# Editing a nanobody against UreE

The surface that this nanobody covers on the urease accessory protein UreE, from Nocardioidaceae, consists of a helical face, a neighboring strand and the loop that follows it. It mixes hydrophobic side chains with charged ones and offers exposed backbone for hydrogen bonding. All structures and binding outcomes here are computed, and none rests on a measurement.

The target, which may be one domain of the protein, is: MERAQIAISDVSRHRLRVVTDAGTECVVALPRGVHLSDGAVLSIEDDRAVVVRVEAREWLRIQAHDVSAALRLGHLAGHLHWRVRFQDQELWVGRDDLGADYLARLSTLLEDGAITILDGGCT

The starting nanobody (VHH) is: QVQLVESGGSLVQPGGSLRLSCAASGRTSTIKIMGWFRQAPGKEREFVAAIIWKDDSTNYADSAKGRFTLSRDNTKNTVYLQMNSLKPDDTAVYYCAATRYGIENFAEEFFQYWGQGTQVTVSS

Predicted complex (target, then binder):
Amino acid sequence: MERAQIAISDVSRHRLRVVTDAGTECVVALPRGVHLSDGAVLSIEDDRAVVVRVEAREWLRIQAHDVSAALRLGHLAGHLHWRVRFQDQELWVGRDDLGADYLARLSTLLEDGAITILDGGCT
Amino acid sequence: QVQLVESGGSLVQPGGSLRLSCAASGRTSTIKIMGWFRQAPGKEREFVAAIIWKDDSTNYADSAKGRFTLSRDNTKNTVYLQMNSLKPDDTAVYYCAATRYGIENFAEEFFQYWGQGTQVTVSS
Repeated sequence: MERAQIAISDVSRHRLRVVTDAGTECVVALPRGVHLSDGAVLSIEDDRAVVVRVEAREWLRIQAHDVSAALRLGHLAGHLHWRVRFQDQELWVGRDDLGADYLARLSTLLEDGAITILDGGCT
Repeated sequence: QVQLVESGGSLVQPGGSLRLSCAASGRTSTIKIMGWFRQAPGKEREFVAAIIWKDDSTNYADSAKGRFTLSRDNTKNTVYLQMNSLKPDDTAVYYCAATRYGIENFAEEFFQYWGQGTQVTVSS
């Protein structure tokens, strides 16, 4: 059974080209509103099947230490159009959305001790 | 504005011990974390150990746990890496690093200041 690795950013595209681990090139066309899940099985020509492997999303996990820090961090992330997930006192930011200057944008909050960059963040 | 100077790198036999030191100078009052990274030939630089300045808590890579001890001088801006039970796999250039950021993720991108490195070679 062949496997195709796709980026998590591509799971919602209705047309994409993939190359399997056996070197097979496939163009996938999906109905609108359908997206690929890890482990999805696609039928291809010659009654072969391809198993999709979705790349795990990497997150920068940021803990805010008080309400003021959380408001400042949330406002900054929204202003910069970062993709976020809210988990209690943590803001998870998709690493694909970070610009090269993201640490400069966070530097005051980091230096003041208002936020902490946590370990982990692969899901 | 912060300078880091490593010393103590040497050639040692397998099973031996070595103590590295790193002295910080300049605007050191803003340092929150100091630590060590290493880079073996042909490999990516990897985290070894870090000490949190405010409470002296320490963090170790899995490869260092139980063999390496990071400490600091209470009165100086100097950290020490005591390396015991050294193996050939520990052969690398060891770099001191420091950051002004509060972090619990010790990826090298979060460290702002770096020393020049000191060579440790473990060979029979």

Numbering runs sequentially along each chain and follows no antibody scheme. In the starting model, the binder's CDR3 runs along the target strand at T116 and I117 and reaches the helical face from L103 to E111, while CDR1 contributes K32. Each round edits the best design so far, called the incumbent, and is judged against it.

## Round 1: R100->N and Y101->E

The binder's R100 forms a salt bridge with target E111, and its Y101 lies against target L103, S107, L110 and E111. Replacing them with asparagine and glutamate brings a large predicted loss, and the starting design remains the incumbent.

The variant cannot be placed reliably on the target. Removing a positive charge and adding a negative one beside E111 plausibly creates repulsion, and the aromatic ring is gone as well, but the effects cannot be separated here.

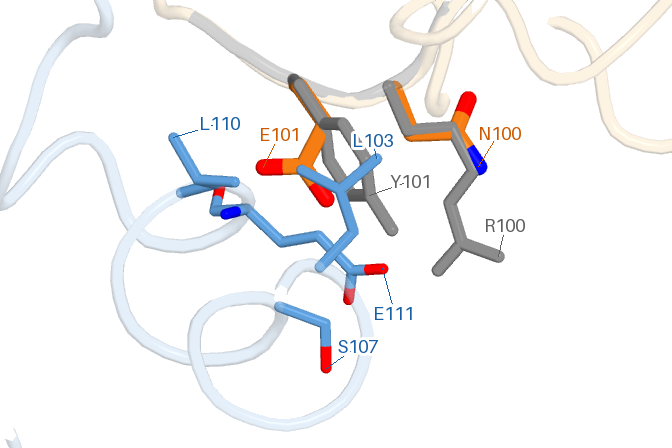
R100->N and Y101->E are overlaid on the earlier pose near target L103, S107, L110 and E111, with old side chains in gray, new ones in orange and target residues in blue. Throughout, dashed lines are the polar contacts of just the one model drawn; the text goes by what most predictions agree on, which may be fewer bonds.

## Round 2: G102->D and N105->S

Binder G102 and N105 both make backbone hydrogen bonds with target I117, and N105 also rests on target D119. Predicted affinity decreases sharply with aspartate and serine in their place, so neither is kept.

D102 retains the backbone bond and adds packing and a hydrogen bond with target T116, while binder K32 gains a bond to the backbone of target L110. S105 only grazes target I117, L118 and D119. The cost may lie in that loosened contact or in confining a carboxylate at the interface.

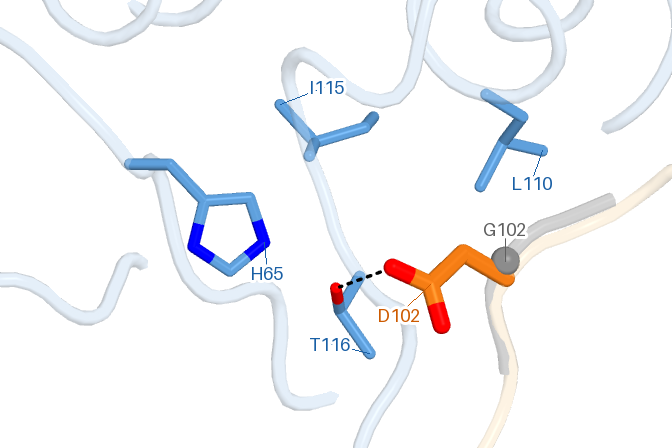
G102->D is shown with target H65, L110, I115 and T116.

## Round 3: Y101->E

The glutamate edit now comes alone, replacing the binder tyrosine that covers target L103, S107, L110 and E111. It is predicted to impair binding severely and is discarded.

Again no dependable pose emerges, so this edit is damaging even with binder R100 intact. Glutamate probably makes a poor partner for both the target's leucines and its acidic E111.

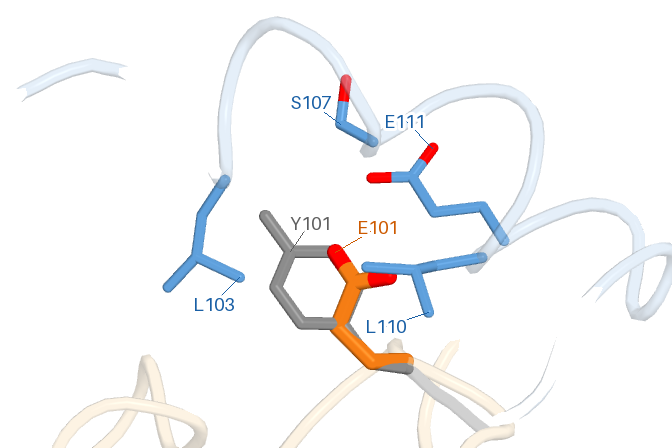
Y101->E is superimposed on the earlier pose beside target L103, S107, L110 and E111.

## Round 4: I103->S and N105->R

Binder I103 packs against target I117, while binder N105 bonds to the backbone of that residue and touches target D119. The serine and arginine pair is computed to be strongly unfavorable, leaving the incumbent in place.

The model yields no trustworthy binding geometry. Loss of the hydrophobic contact between the isoleucines is a reasonable explanation, although the bulky arginine could also contribute.

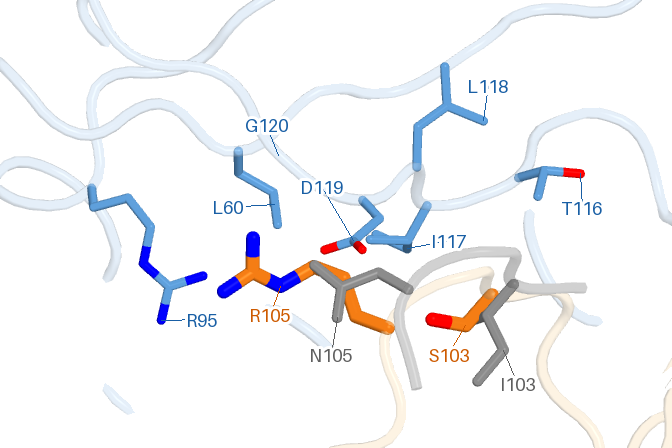
I103->S and N105->R appear with target L60, R95 and T116 through G120.

## Round 5: Y101->S

Serine keeps a hydroxyl at binder position 101 but removes the ring that spans target L103, S107, L110 and E111. The edit is expected to reduce affinity greatly and is not carried forward.

Its placement on the target is uncertain. Because serine is neutral, charge repulsion cannot be the whole problem at this position, and the broad surface of tyrosine seems to matter in itself.

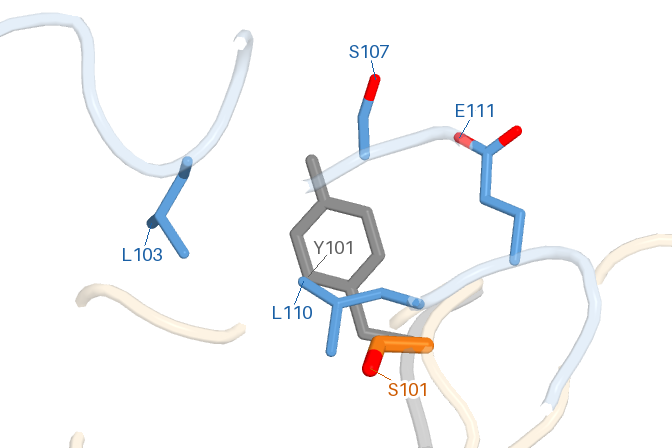
Y101->S is laid onto the earlier pose next to target L103, S107, L110 and E111.

## Round 6: R100->K and N105->S

Lysine replaces the binder arginine paired with target E111, and serine replaces the asparagine that meets target I117 and D119. The result is a predicted loss, and both edits are dropped.

K100 preserves the salt bridge and packing with E111. S105 still touches D119 but lacks the backbone bond to I117. Lysine may pair less well than arginine, or serine may offer too little surface; the contacts do not settle which.

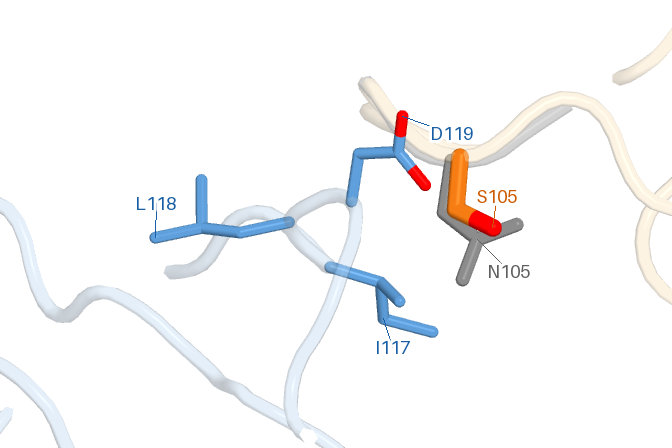
N105->S is shown beside target I117, L118 and D119.

## Round 7: N105->L

Leucine is close in size to binder N105, which contacts target D119 and the backbone of I117, but its side chain is nonpolar. Predicted affinity increases, and this variant becomes the incumbent.

L105 keeps the contact with D119 and gives up the backbone bond, which thus appears dispensable. No added contact explains the gain. One possibility is that leucine is easier to bury than an amide beside the target's hydrophobic I117 and L118.

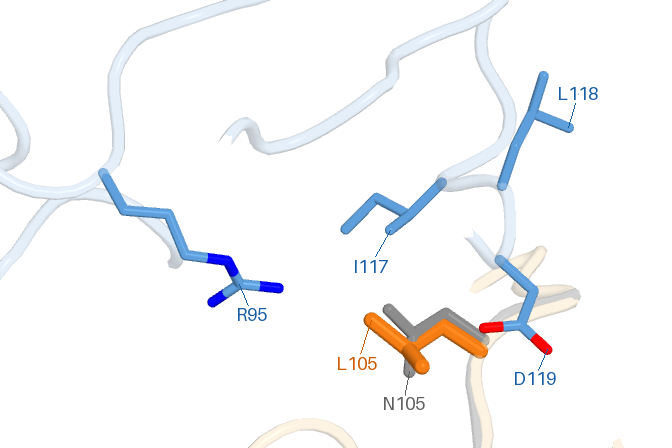
N105->L is drawn with target R95, I117, L118 and D119.

## Round 8: I103->N and L105->R

Binder I103 sits against target I117, and the newly installed L105 against target D119. Changing them to asparagine and arginine is predicted to impair binding heavily, so the incumbent stands.

No convincing complex is obtained. Arginine could in principle pair with D119, but any such benefit is not enough here. As in round 4, it arrives with a polar residue at binder position 103, so neither edit can be blamed alone.

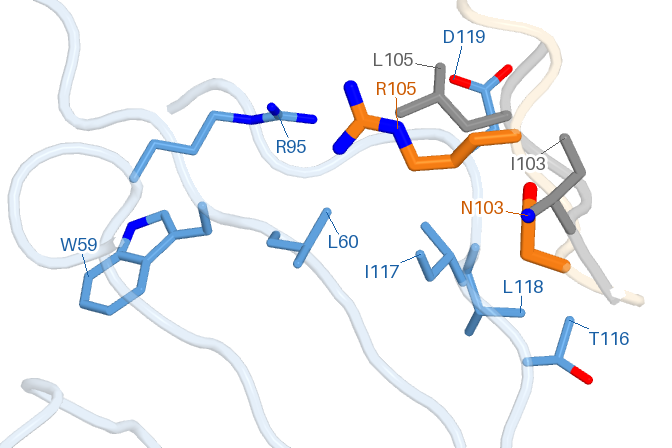
I103->N and L105->R are overlaid on the earlier pose among target W59, L60, R95 and T116 through D119.

## Round 9: I103->Y

Tyrosine puts a larger, aromatic side chain where binder I103 meets target I117. A large predicted loss follows, and isoleucine stays.

The variant has no well-defined pose. Added bulk does not substitute for isoleucine, perhaps because the space between the target's strand and helix cannot accommodate a long, rigid ring.

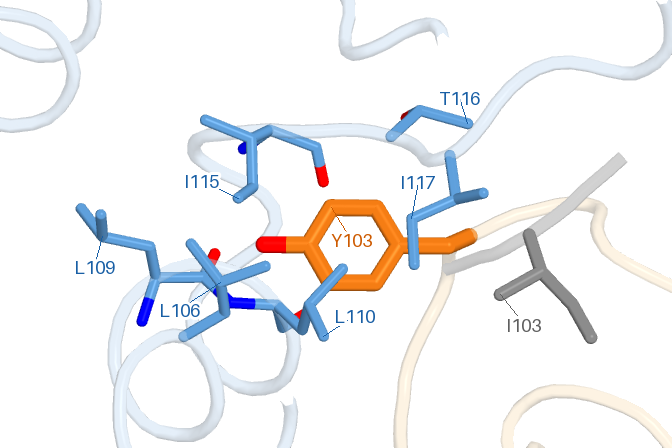
I103->Y is superimposed on the earlier pose with target L106, L109, L110, I115, T116 and I117.

## Round 10: K32->R and F110->L

Binder K32 touches target E111 and hydrogen-bonds to its backbone, while binder F110 lies against target L103 and I117. Arginine and leucine together are computed to be unfavorable and are set aside.

R32 keeps the backbone bond without the packing, and binder L110 reaches the same partners as phenylalanine. Binder L105 gains contact with target I117, but binder I103 loses it, and binder E109 no longer bonds to target Y102. The smaller leucine may let this hydrophobic cluster shift, though its effect is not isolated.

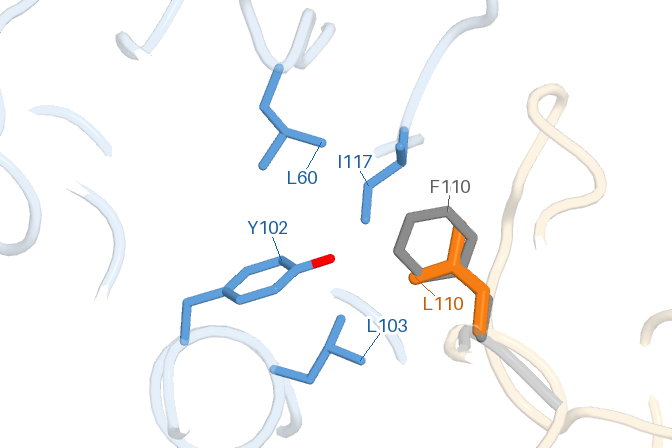
Binder F110->L is shown with target L60, Y102, L103 and I117.

## Round 11: I103->A

Alanine trims binder I103, the partner of target I117, to a methyl group. Predicted affinity decreases steeply, and the edit is rejected.

The binding mode is again unresolved. With both a smaller and a larger side chain faring badly as single edits, the position appears to need the size and shape of isoleucine as well as its nonpolar character.

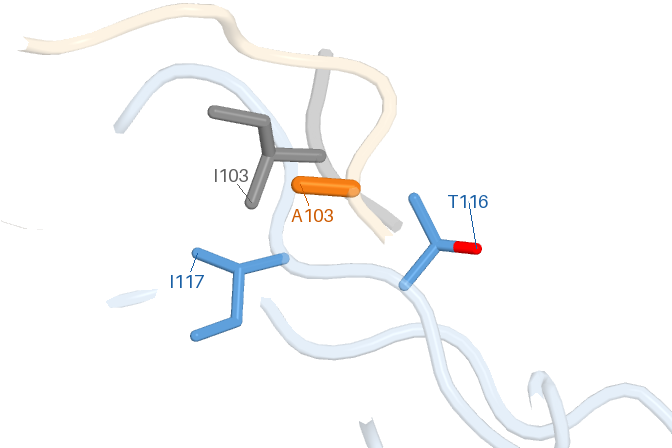
I103->A appears beside target T116 and I117.

## Round 12: G102->S

Serine adds a small polar side chain to binder G102, whose contact is a backbone bond with target I117. The edit is expected to enhance affinity and joins L105 in the new incumbent.

S102 keeps that bond, adds another to the backbone of target L110, and both touches and hydrogen-bonds to target T116. Binder L105 now also reaches target I117. Serine plausibly ties helix and strand together without the charge of aspartate, which also engaged T116 in round 2, albeit alongside a second edit.

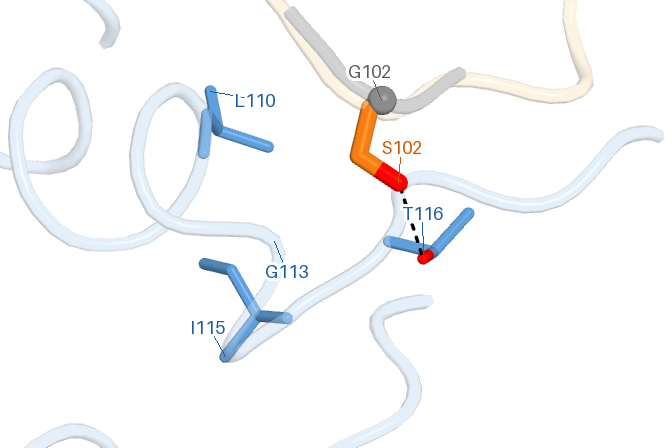
G102->S is drawn with target L110, G113, I115 and T116.

## Round 13: Y101->D

Aspartate replaces the binder tyrosine lying across target L103, S107, L110 and E111. This is computed to be highly unfavorable, and the incumbent is unchanged.

The model finds no reliable pose, even with S102 and L105 present. Aspartate probably combines the drawbacks seen earlier, being too short to cover the helix and negative beside E111.

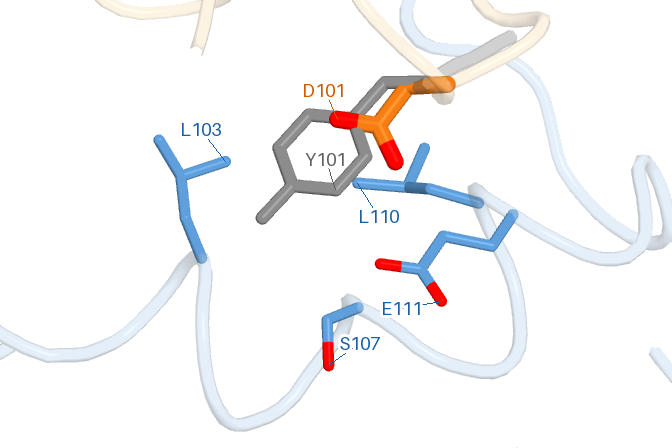
Y101->D is laid onto the earlier pose near target L103, S107, L110 and E111.

## Round 14: Y101->Q and L105->P

Glutamine takes the place of binder Y101 on the target helix, and proline that of binder L105 against target I117 and D119. The pair gives a large predicted loss and is abandoned.

Where the variant would sit is unclear. The result fits a need for the ring at position 101, but proline also restricts the backbone and could distort CDR3 on its own.

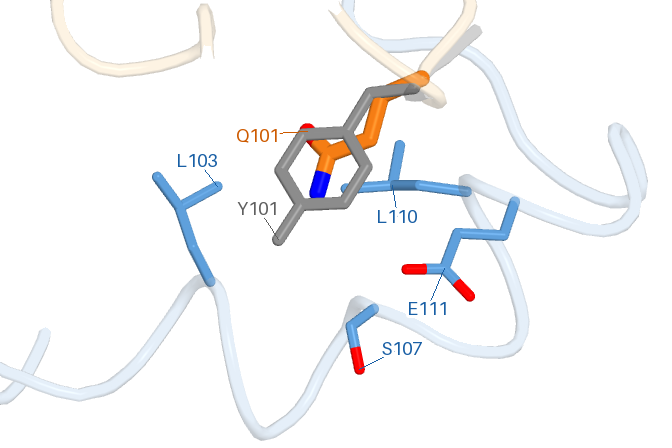
Y101->Q is overlaid on the earlier pose with target L103, S107, L110 and E111.

## Round 15: K32->R and E104->R

Arginine is tried again for binder K32, at target E111. Another replaces binder E104, which packs against target T116 and L118 and makes a backbone bond with I117. Together they are predicted to improve binding, and both enter the incumbent.

Each arginine keeps its predecessor's hydrogen bond to the target backbone but loses the packing. Binder Q112 gains a hydrogen bond to target E111, while binder Y101 leaves target L103. Neither arginine forms a salt bridge, so any electrostatic benefit would be a longer-range one with this acidic surface. K32->R has now appeared in both a predicted loss and a predicted gain, and neither edit can claim the credit alone.

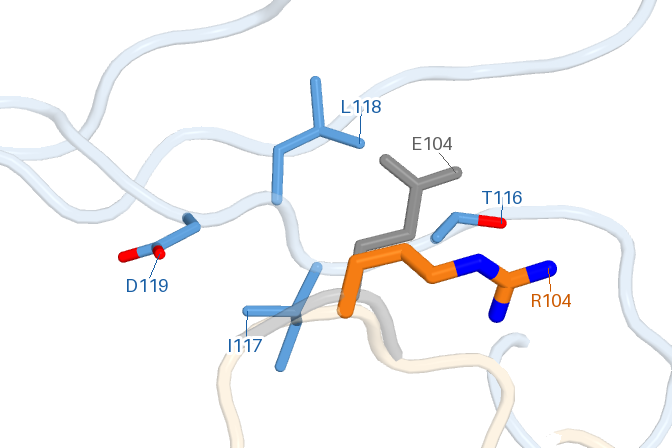
E104->R is shown along target T116, I117, L118 and D119.

## Round 16: R104->V and E109->D

Binder R104 makes a backbone bond with target I117, and binder E109 hydrogen-bonds to target Y102 and touches target L103. Valine and aspartate at these positions are expected to reduce affinity substantially, and neither is retained.

V104 keeps the backbone bond and contacts target L118, while D109 trades its helical partners for the backbone of target C122. Binder Y101 regains target L103, and binder L105 and F110 reach target G120, but binder I103 and L105 both lose target I117. This rearrangement may stem from the shorter reach of aspartate, although the lost positive charge could matter too.

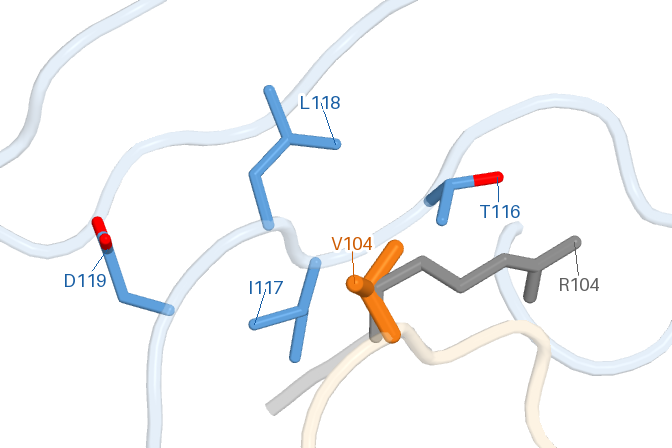
R104->V is drawn beside target T116, I117, L118 and D119.

## The resulting design

The best design overall is the incumbent from round 15, carrying K32->R, G102->S, E104->R and N105->L. It shows a large predicted gain over the start, and its interface is modelled with confidence.

Its sequence is: QVQLVESGGSLVQPGGSLRLSCAASGRTSTIRIMGWFRQAPGKEREFVAAIIWKDDSTNYADSAKGRFTLSRDNTKNTVYLQMNSLKPDDTAVYYCAATRYSIRLFAEEFFQYWGQGTQVTVSS

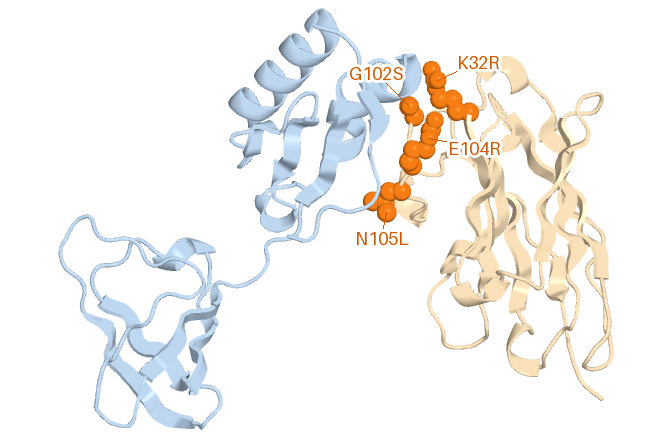
The whole final complex shows the target in pale blue and the binder in pale orange, with side chains that differ from the start as orange spheres.

## What the target wants from a binder

The predictions favor a CDR3 that pairs its backbone with the target strand at I117 while covering the adjacent helix. The clearest side-chain preferences are tyrosine at binder position 101, against target S107, L110 and E111, and isoleucine at binder position 103, against target I117. Small, neutral serine suits binder position 102, where it reaches target T116, and leucine suits position 105, beside target I117 and D119.

Evidence from paired edits is less certain. It supports keeping binder R100 for the salt bridge with target E111, binder E109 for its reach to target Y102, and binder F110 against target L103 and I117. Arginines at binder positions 32 and 104 are favored in combination.

The predictions argue against acidic or small polar replacements for binder Y101, against shrinking or enlarging binder I103, and against changes that pull I103 away from target I117. Extra contacts alone are a poor guide, since some variants gain them and still lose predicted affinity.